The starting design is a nanobody directed at an RNA-binding S4 domain-containing protein.

Target sequence: MPIIEFTLAEGSPFIEVNQLLKATGVCDSGGAGKMLVAEGHVSVGGEIETRKTAKIRPGQIVTCGDVRIVVRAS

Starting nanobody: EVQLVESGGGLVRAGGSLRLSCAASLRTFSSSIFSSGWFRQDPGKEREFVAAIFWSDGTASYPDSVKGRFTISKDNARNAVYLQMNNLKPEDTAVYYCAVRAFSERLNRITRYWGQGTQVTVSS

Backbone model:
């Protein structure tokens, strides 16, 4: 199972989940990321996330399909 | 890192069927395809989404223009993805491209790879 470590930009306390999916290559746009979330393909901390722009903070783990994304502070 | 080989295109009469195939060759240890899809393109236009499938659970998606007529499928053992196209119409004429999203350990991200395309021509 691939694990992607994503580091937040300097000074950014979070990233929105749809933008995180774009930034890691899971999808091509923030809009496509919103659709993945709305369709129930994305989990945060093991729970399905349906809020399309949920804020993801350091230490949280986002899962989509077989991919895990670990978010770290800068 | 990933090479895609497409086949199955050709000329077919309206109402006919074709089956497109795409075999993925994973050069590195990263053999985890995340998703696969098919796109099509007319000259001078942008590529149009046709079908996608998640590798993890086989969930497929289609736009309304092909829903009910096209079926995407995969074979995990062969690293292959297929597009069954039924009830073909002249407006389905296009170059069809296979796309694969796979994890790139070197880049620490999911990366999309494209095939070279295969021509599908539907005559009335």
């Amino acid at each position: 199972m691939p694990i992607i470590e994503f580091t937040l930009a300097e000074g950014s306390p979070f990233i929105e989940v749809n933008q995180l999916l774009k930034a890691t290559g899971v999808c091509d746009s923030g809009g496509a990321g919103k659709m993945l979330v709305a369709e129930g393909h994305v989990s945060v901390g093991g729970e399905i996330e349906t809020r399309k722009t949920a804020k993801i903070r350091p230490g949280q783990i986002v899962t989509c399909g077989d991919v895990r994304i670990v978010v770290r502070a800068s | 890192e990933v090479q895609l080989v497409e086949s199955g295109g050709g000329l077919v009469r309206a109402g006919g069927s074709l089956r497109l195939s795409c075999a993925a060759s994973l050069r590195t240890f990263s053999s985890s395809i995340f998703s696969s899809g098919w796109f099509r393109q007319d000259p001078g236009k942008e590529r149009e989404f046709v079908a996608a499938i998640f590798w993890s659970d086989g969930t497929a998606s289609y736009p309304d223009s092909v829903k009910g007529r096209f079926t995407i499928s995969k074979d995990n053992a062969r690293n292959a993805v297929y597009l069954q196209m039924n009830n073909l119409k002249p407006e389905d004429t296009a170059v069809y491209y296979c796309a694969v999203r796979a994890f790139s350990e070197r880049l620490n991200r999911i990366t999309r790879y494209w095939g070279q395309g295969t021509q599908v021509t539907v005559s009335s």

Numbering runs sequentially along each chain, not by an antibody scheme. All structures and binding effects here are model predictions, and experiments might show otherwise.

The nanobody's CDR3 lies against the target's N-terminal residues and its stretch from Ala23 to Asp28. CDR1 rests on a hydrophobic patch around target Val26 and Val67, while CDR2 reaches target Leu36, His41 and Gly65. Each candidate is made from the incumbent, the best design so far, and compared with it.

Q: What does Asn108His/Ile110Val do?

A: In CDR3, Asn108 hydrogen-bonds to the target's Glu5 backbone. Ile110 lies against target Ile4, Gly25, Val26 and Val67 and makes a backbone hydrogen bond with Thr24. Predicted affinity is lower. His108 only grazes the target, and the shorter Val110 no longer reaches Ile4 or Val67. Either loss could be responsible.

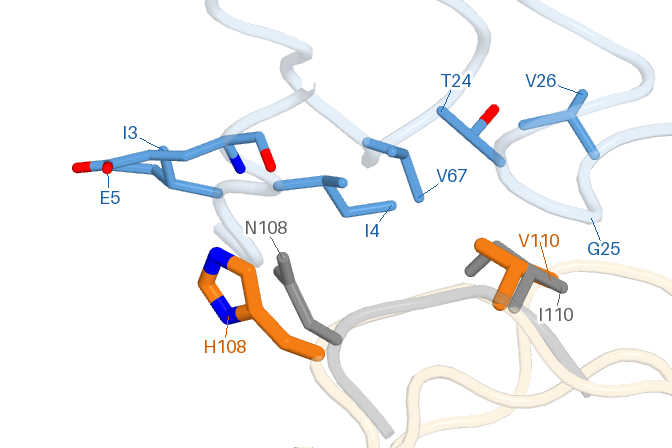
Asn108His and Ile110Val near target Ile4, Glu5, Val26 and Val67, with old side chains gray, new ones orange and target residues blue. Dashes in these pictures mark polar contacts in a single prediction; the text follows the consensus of the predictions, so the two can differ.

Q: How does Phe54Asn/Ile110Thr fare?

A: Phe54 in CDR2 rests on target Leu36 and His41, and Ile110 sits among the target's Ile4, Val26 and Val67. The calculation strongly disfavors the pair and finds no reliable binding arrangement. Both replacements put polar groups where nonpolar ones were packed, which probably suits these surfaces poorly.

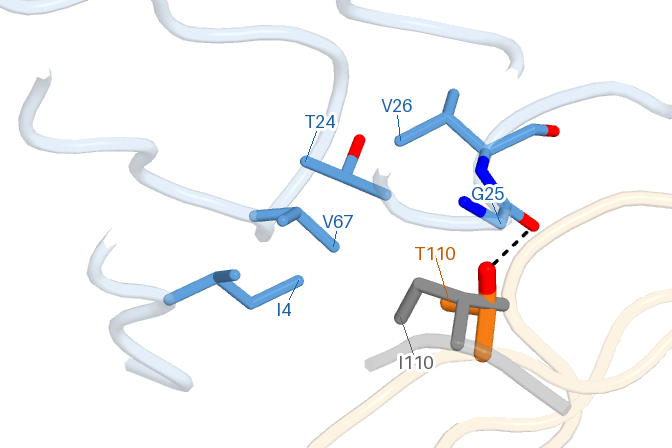
Ile110Thr beside target Ile4, Val26 and Val67.

Q: What about Ser32Gly/Asn108Ser?

A: Ser32 in CDR1 just brushes target Pro2, while Asn108 bonds to the target's Glu5 backbone. The predicted effect is negative. Gly32 has no lasting contact, and Ser108 merely skims target Ile4. Serine may be too short to make the hydrogen bond, though glycine could also loosen CDR1.

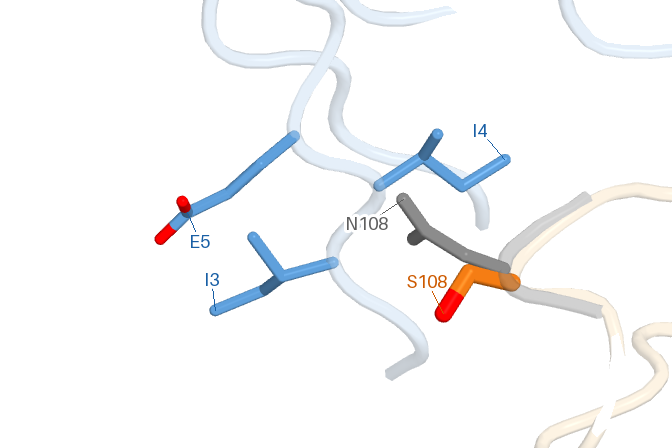
Asn108Ser with target Ile3, Ile4 and Glu5.

Q: What follows from Phe103Met/Arg112His?

A: Within CDR3, Phe103 covers target Pro2 and Ile4, and Arg112 forms a salt bridge with target Asp28. Predicted affinity is much lower, and the model cannot place the nanobody with confidence. Methionine lacks the flat ring, and histidine is shorter than arginine and mostly uncharged, so both contacts may suffer.

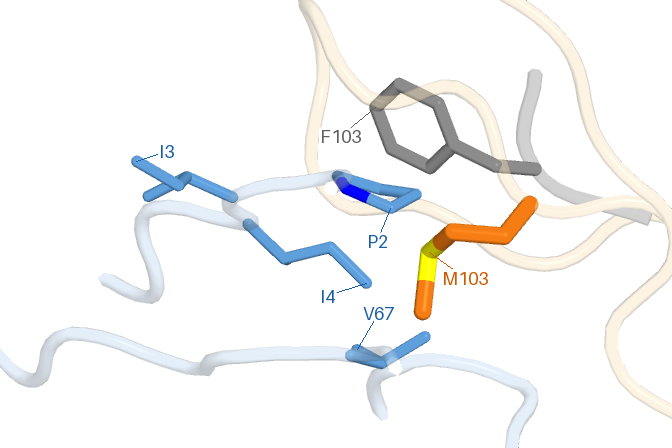
Phe103Met, overlaid on the earlier pose, near target Pro2, Ile3 and Ile4.

Q: How does Ser56Phe/Arg109Ser compare?

A: Ser56 in CDR2 sits against target Gly65. Arg109 in CDR3 hydrogen-bonds to the target's Ala23 backbone and leans on Thr24. This candidate is heavily disfavored by the calculation, with no dependable pose. A bulky ring might crowd the target's loop, and serine probably cannot match arginine's reach.

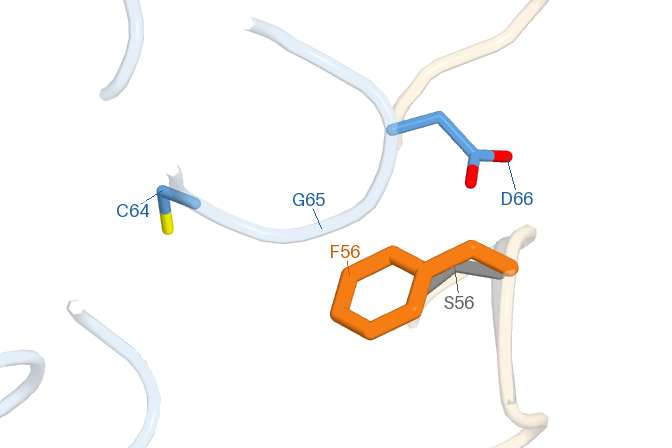
Ser56Phe, superimposed on the earlier pose, beside target Cys64, Gly65 and Asp66.

Q: What happens with Phe54Val/Ile110Met?

A: Phe54 contacts target Leu36 and His41, and Ile110 meets the patch around target Val26. The predicted effect is strongly negative, leaving the binding geometry uncertain. Both new residues are hydrophobic, so shape probably matters too: valine is much smaller than phenylalanine, and methionine is unbranched and flexible.

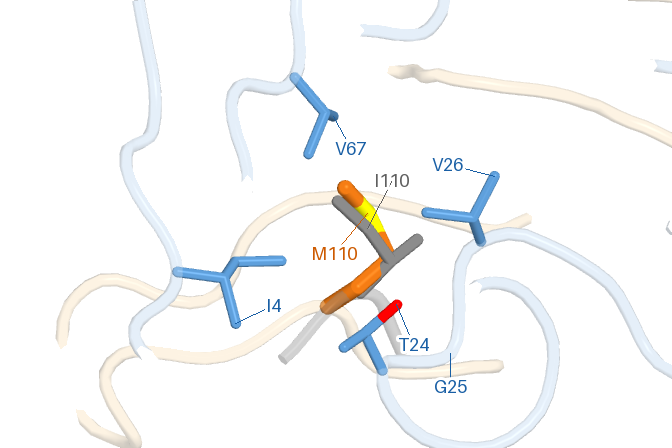
Ile110Met with target Ile4, Thr24, Val26 and Val67.

Q: And Thr59Ser/Ile110Val?

A: Thr59 in CDR2 makes only glancing contact with target His41, while Ile110 spans target Ile4, Gly25, Val26 and Val67. Predicted affinity is higher, and this candidate becomes the incumbent. Ser59 still grazes His41. Val110 keeps Gly25, Val26 and the Thr24 backbone bond but gives up Ile4 and Val67, while the nanobody's Phe103 gains target Ile3.

CDR3 may settle a little differently, though the contacts do not clearly explain the gain. Since Val110 is tolerated here, His108 looks the likelier liability in the first candidate.

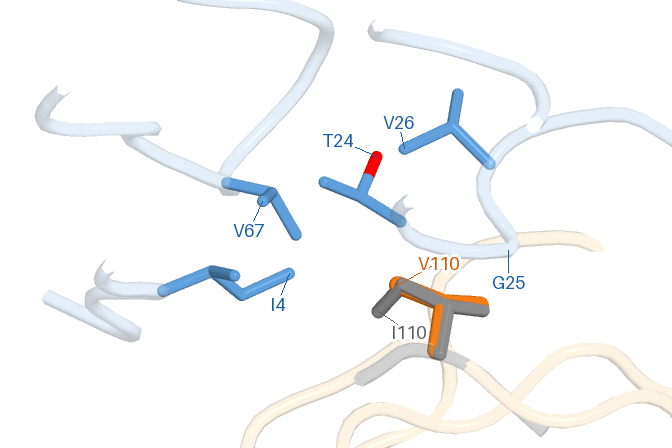
Ile110Val among target Ile4, Gly25, Val26 and Val67.

Q: What does Arg101Lys/Phe103Tyr change?

A: Arg101 in CDR3 bonds to the target's Gly25 backbone, lies along Cys27 and pairs with Asp28. Phe103 now covers target Pro2, Ile3 and Ile4. The calculation disfavors the candidate. Lys101 keeps the salt bridge, but bonds to the Val26 backbone instead and loses Cys27. Tyr103 trades packing on Ile3 for a hydrogen bond to its backbone. Arginine's broad, flat tip may fit better, or the new hydroxyl may not repay the cost of shedding water.

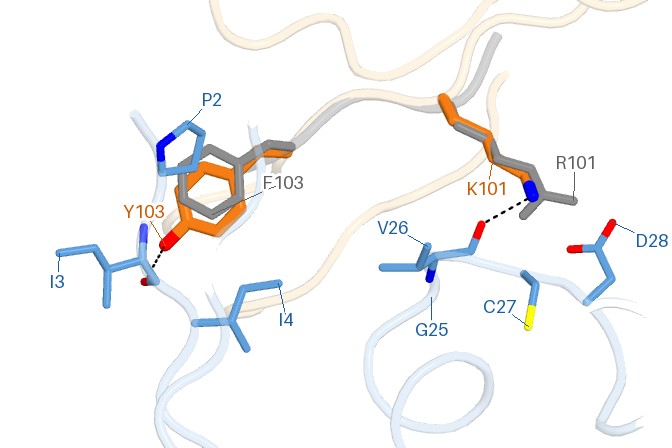
Arg101Lys and Phe103Tyr with target Pro2 to Ile4 and Gly25 to Asp28.

Q: Where does Phe34Val/Arg112Asn lead?

A: Phe34 in CDR1 nestles against target Val26, Cys64 and Val67, and Arg112 pairs with target Asp28. Predicted affinity is far lower, and no convincing complex emerges. Valine probably underfills the hydrophobic patch, and neutral asparagine cannot form a salt bridge.

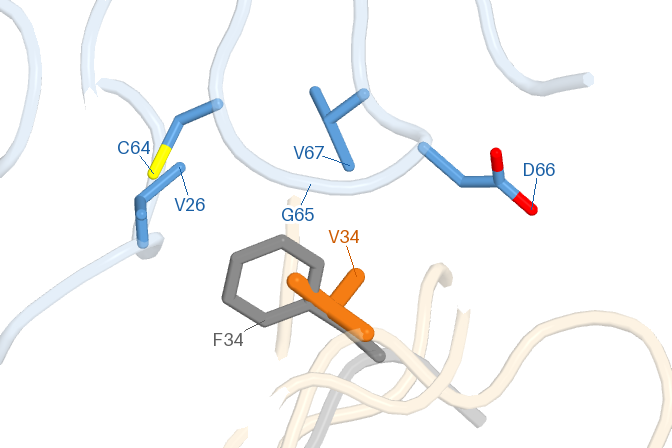
Phe34Val facing target Val26, Cys64 and Val67.

Q: How is Phe103Ile/Val110Ser judged?

A: Phe103 lies over the target's Pro2 to Ile4, and Val110 against its Gly25 and Val26. The predicted effect is sharply negative, with the nanobody's placement unresolved. Losing both a broad ring and a branched nonpolar group plausibly undermines CDR3 packing.

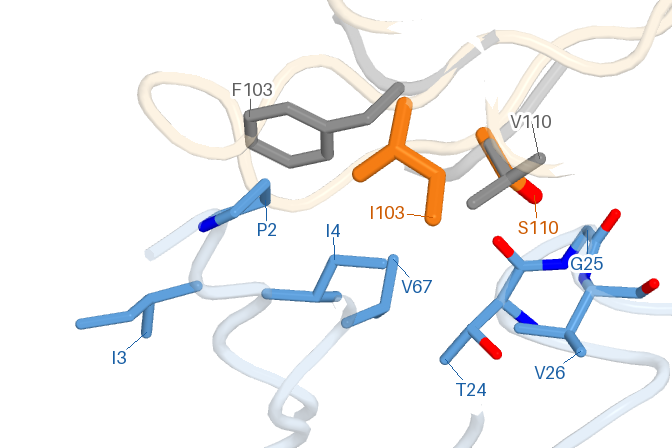
Phe103Ile and Val110Ser, laid over the earlier pose, near target Pro2, Ile4 and Val26.

Q: What comes of Phe54His/Asn108Tyr?

A: Phe54 touches target Leu36 and His41, and Asn108 holds the target's Glu5 backbone. The pair is strongly disfavored by the calculation, which yields no trustworthy pose. Histidine keeps a ring but is more polar, and tyrosine may be too large to reproduce asparagine's hydrogen bond.

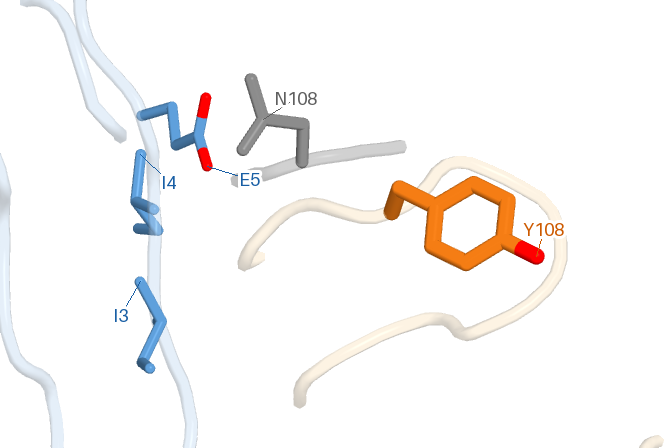
Asn108Tyr, placed on the earlier pose, beside target Ile3, Ile4 and Glu5.

Q: What is the effect of Phe54Val/Val110Asn?

A: Phe54 sits on target Leu36 and His41, and Val110 on target Gly25 and Val26. Predicted affinity is much lower, and the docking is uncertain. Val54 appears in another heavily disfavored pair, which casts suspicion on it, but a polar amide at 110 could also be costly.

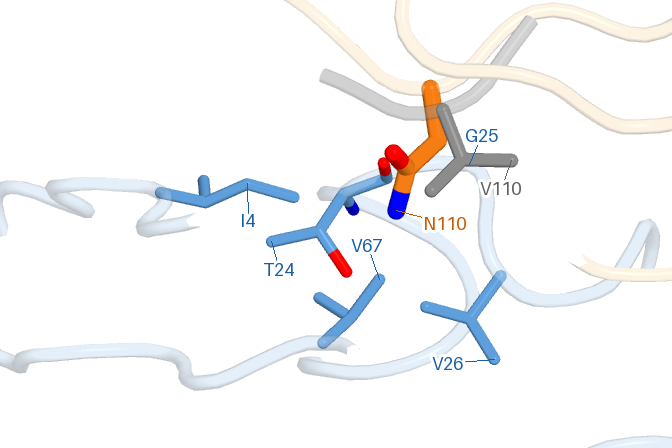
Val110Asn, overlaid on the earlier pose, with target Thr24, Gly25 and Val26.

Q: How about Ser31Ile/Val110Ile?

A: Ser31 in CDR1 has no persistent target contact. Val110 touches target Gly25 and Val26 and bonds to the Thr24 backbone. Predicted affinity is essentially unchanged, so the incumbent stays. Ile31 also stays clear of the target, while Ile110 regains target Ile4 and Val67. The extra packing brings no evident benefit, suggesting that either branched residue serves at 110.

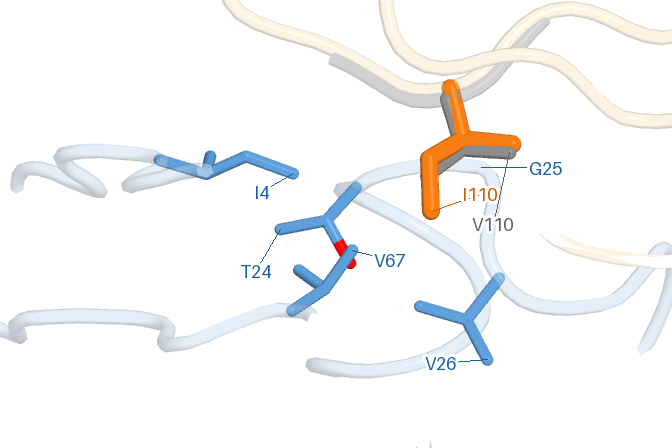
Val110Ile near target Ile4, Val26 and Val67.

Q: What does Ser31Leu/Ser36Met bring?

A: Neither CDR1 serine is in regular contact with the target. The predicted effect is positive, and both replacements pass into the new incumbent. Leu31 and Met36 make no lasting target contact either, yet the interface shifts. The nanobody's framework Phe49 now meets target Met35, and its Ser61 hydrogen-bonds to target Glu39. Its Phe54 leaves target Leu36, and its Ser56 moves from target Gly65 to Asp66. The larger side chains may act indirectly by reshaping the nanobody's loops, but neither can be credited alone.

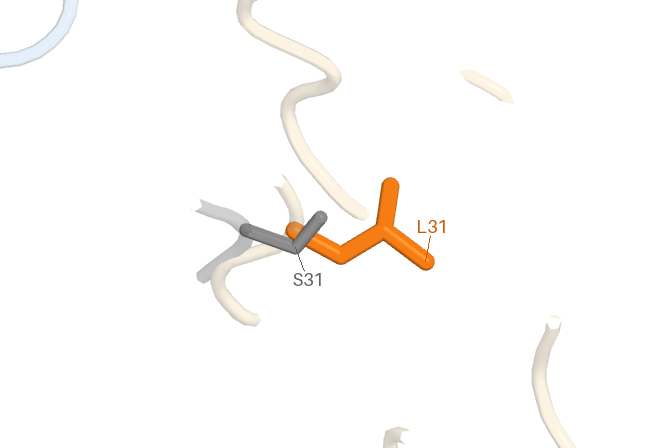
Ser31Leu, with no target residue near enough to be drawn.

Q: How does Ser56Asp/Arg112Gly turn out?

A: Ser56 rests against target Asp66, and Arg112 both packs and pairs with target Asp28. The calculation strongly disfavors this candidate and settles on no clear pose. Asp56 would put negative charge next to Asp66, and glycine removes the salt bridge, so electrostatics is a likely cause.

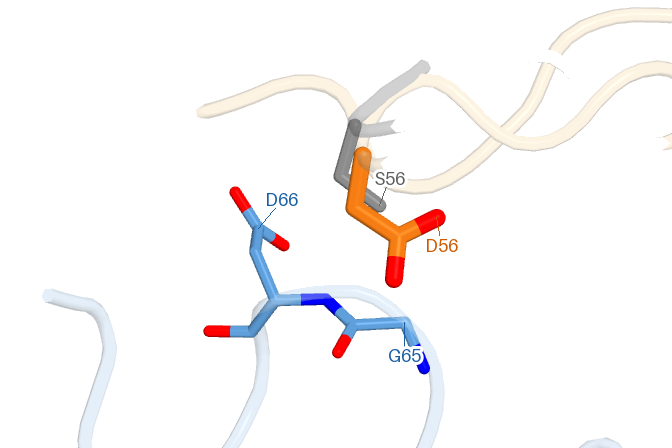
Ser56Asp, superimposed on the earlier pose, beside target Gly65 and Asp66.

Q: What happens with Phe34Gly/Ser61Pro?

A: Phe34 packs against target Val26, Cys64 and Val67, and Ser61 in CDR2 bonds to target Glu39. Predicted affinity is far lower, with no credible arrangement of the complex. Glycine would leave the patch bare, while proline lacks the hydroxyl and may distort the backbone.

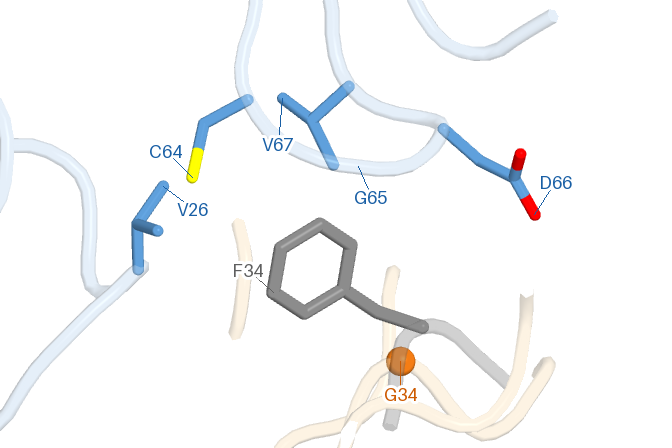
Phe34Gly opposite target Val26, Cys64 and Val67.

Q: Which design is best overall?

A: It carries Ser31Leu/Ser36Met/Thr59Ser/Ile110Val. Its predicted affinity is much higher than the starting design's, and its interface is modelled with confidence.

Final nanobody: EVQLVESGGGLVRAGGSLRLSCAASLRTFSLSIFSMGWFRQDPGKEREFVAAIFWSDGSASYPDSVKGRFTISKDNARNAVYLQMNNLKPEDTAVYYCAVRAFSERLNRVTRYWGQGTQVTVSS

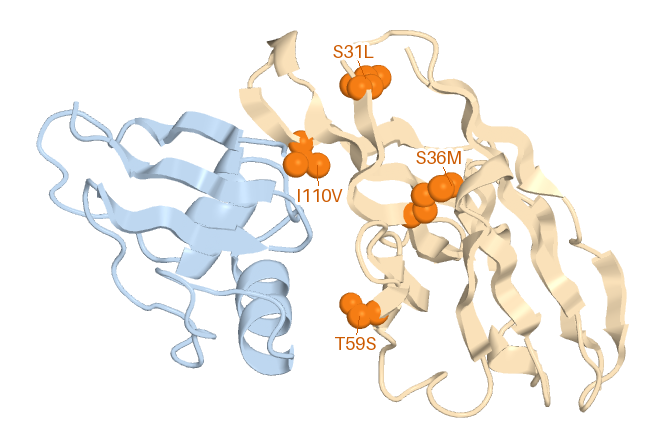
The final complex, with the target pale blue, the nanobody pale orange and side chains that differ from the start as orange spheres.

Q: What does this target want from a binder?

A: The predictions favor designs that keep the nanobody's phenylalanines: Phe34 on target Val26, Cys64 and Val67, Phe54 on target His41, Cys64 and Gly65, and Phe103 on target Pro2 to Ile4. At binder position 110 they favor valine or isoleucine, with the backbone bonded to target Thr24.

Around that core, they favor arginines at binder positions 101 and 112 for target Asp28, and at 109 for the target's Ala23 backbone. They also favor Asn108 for the target's Glu5 backbone and small, neutral serines at 56 and 61, facing target Asp66 and Glu39. Larger hydrophobic residues at binder positions 31 and 36 are favored together, apparently indirectly, and accompany Phe49's contact with target Met35.

The predictions argue against shrinking the aromatic residues, making the hydrophobic contacts polar, removing the arginines, or adding bulk or negative charge at 56. Because all replacements come in pairs, the case for any single position remains an inference.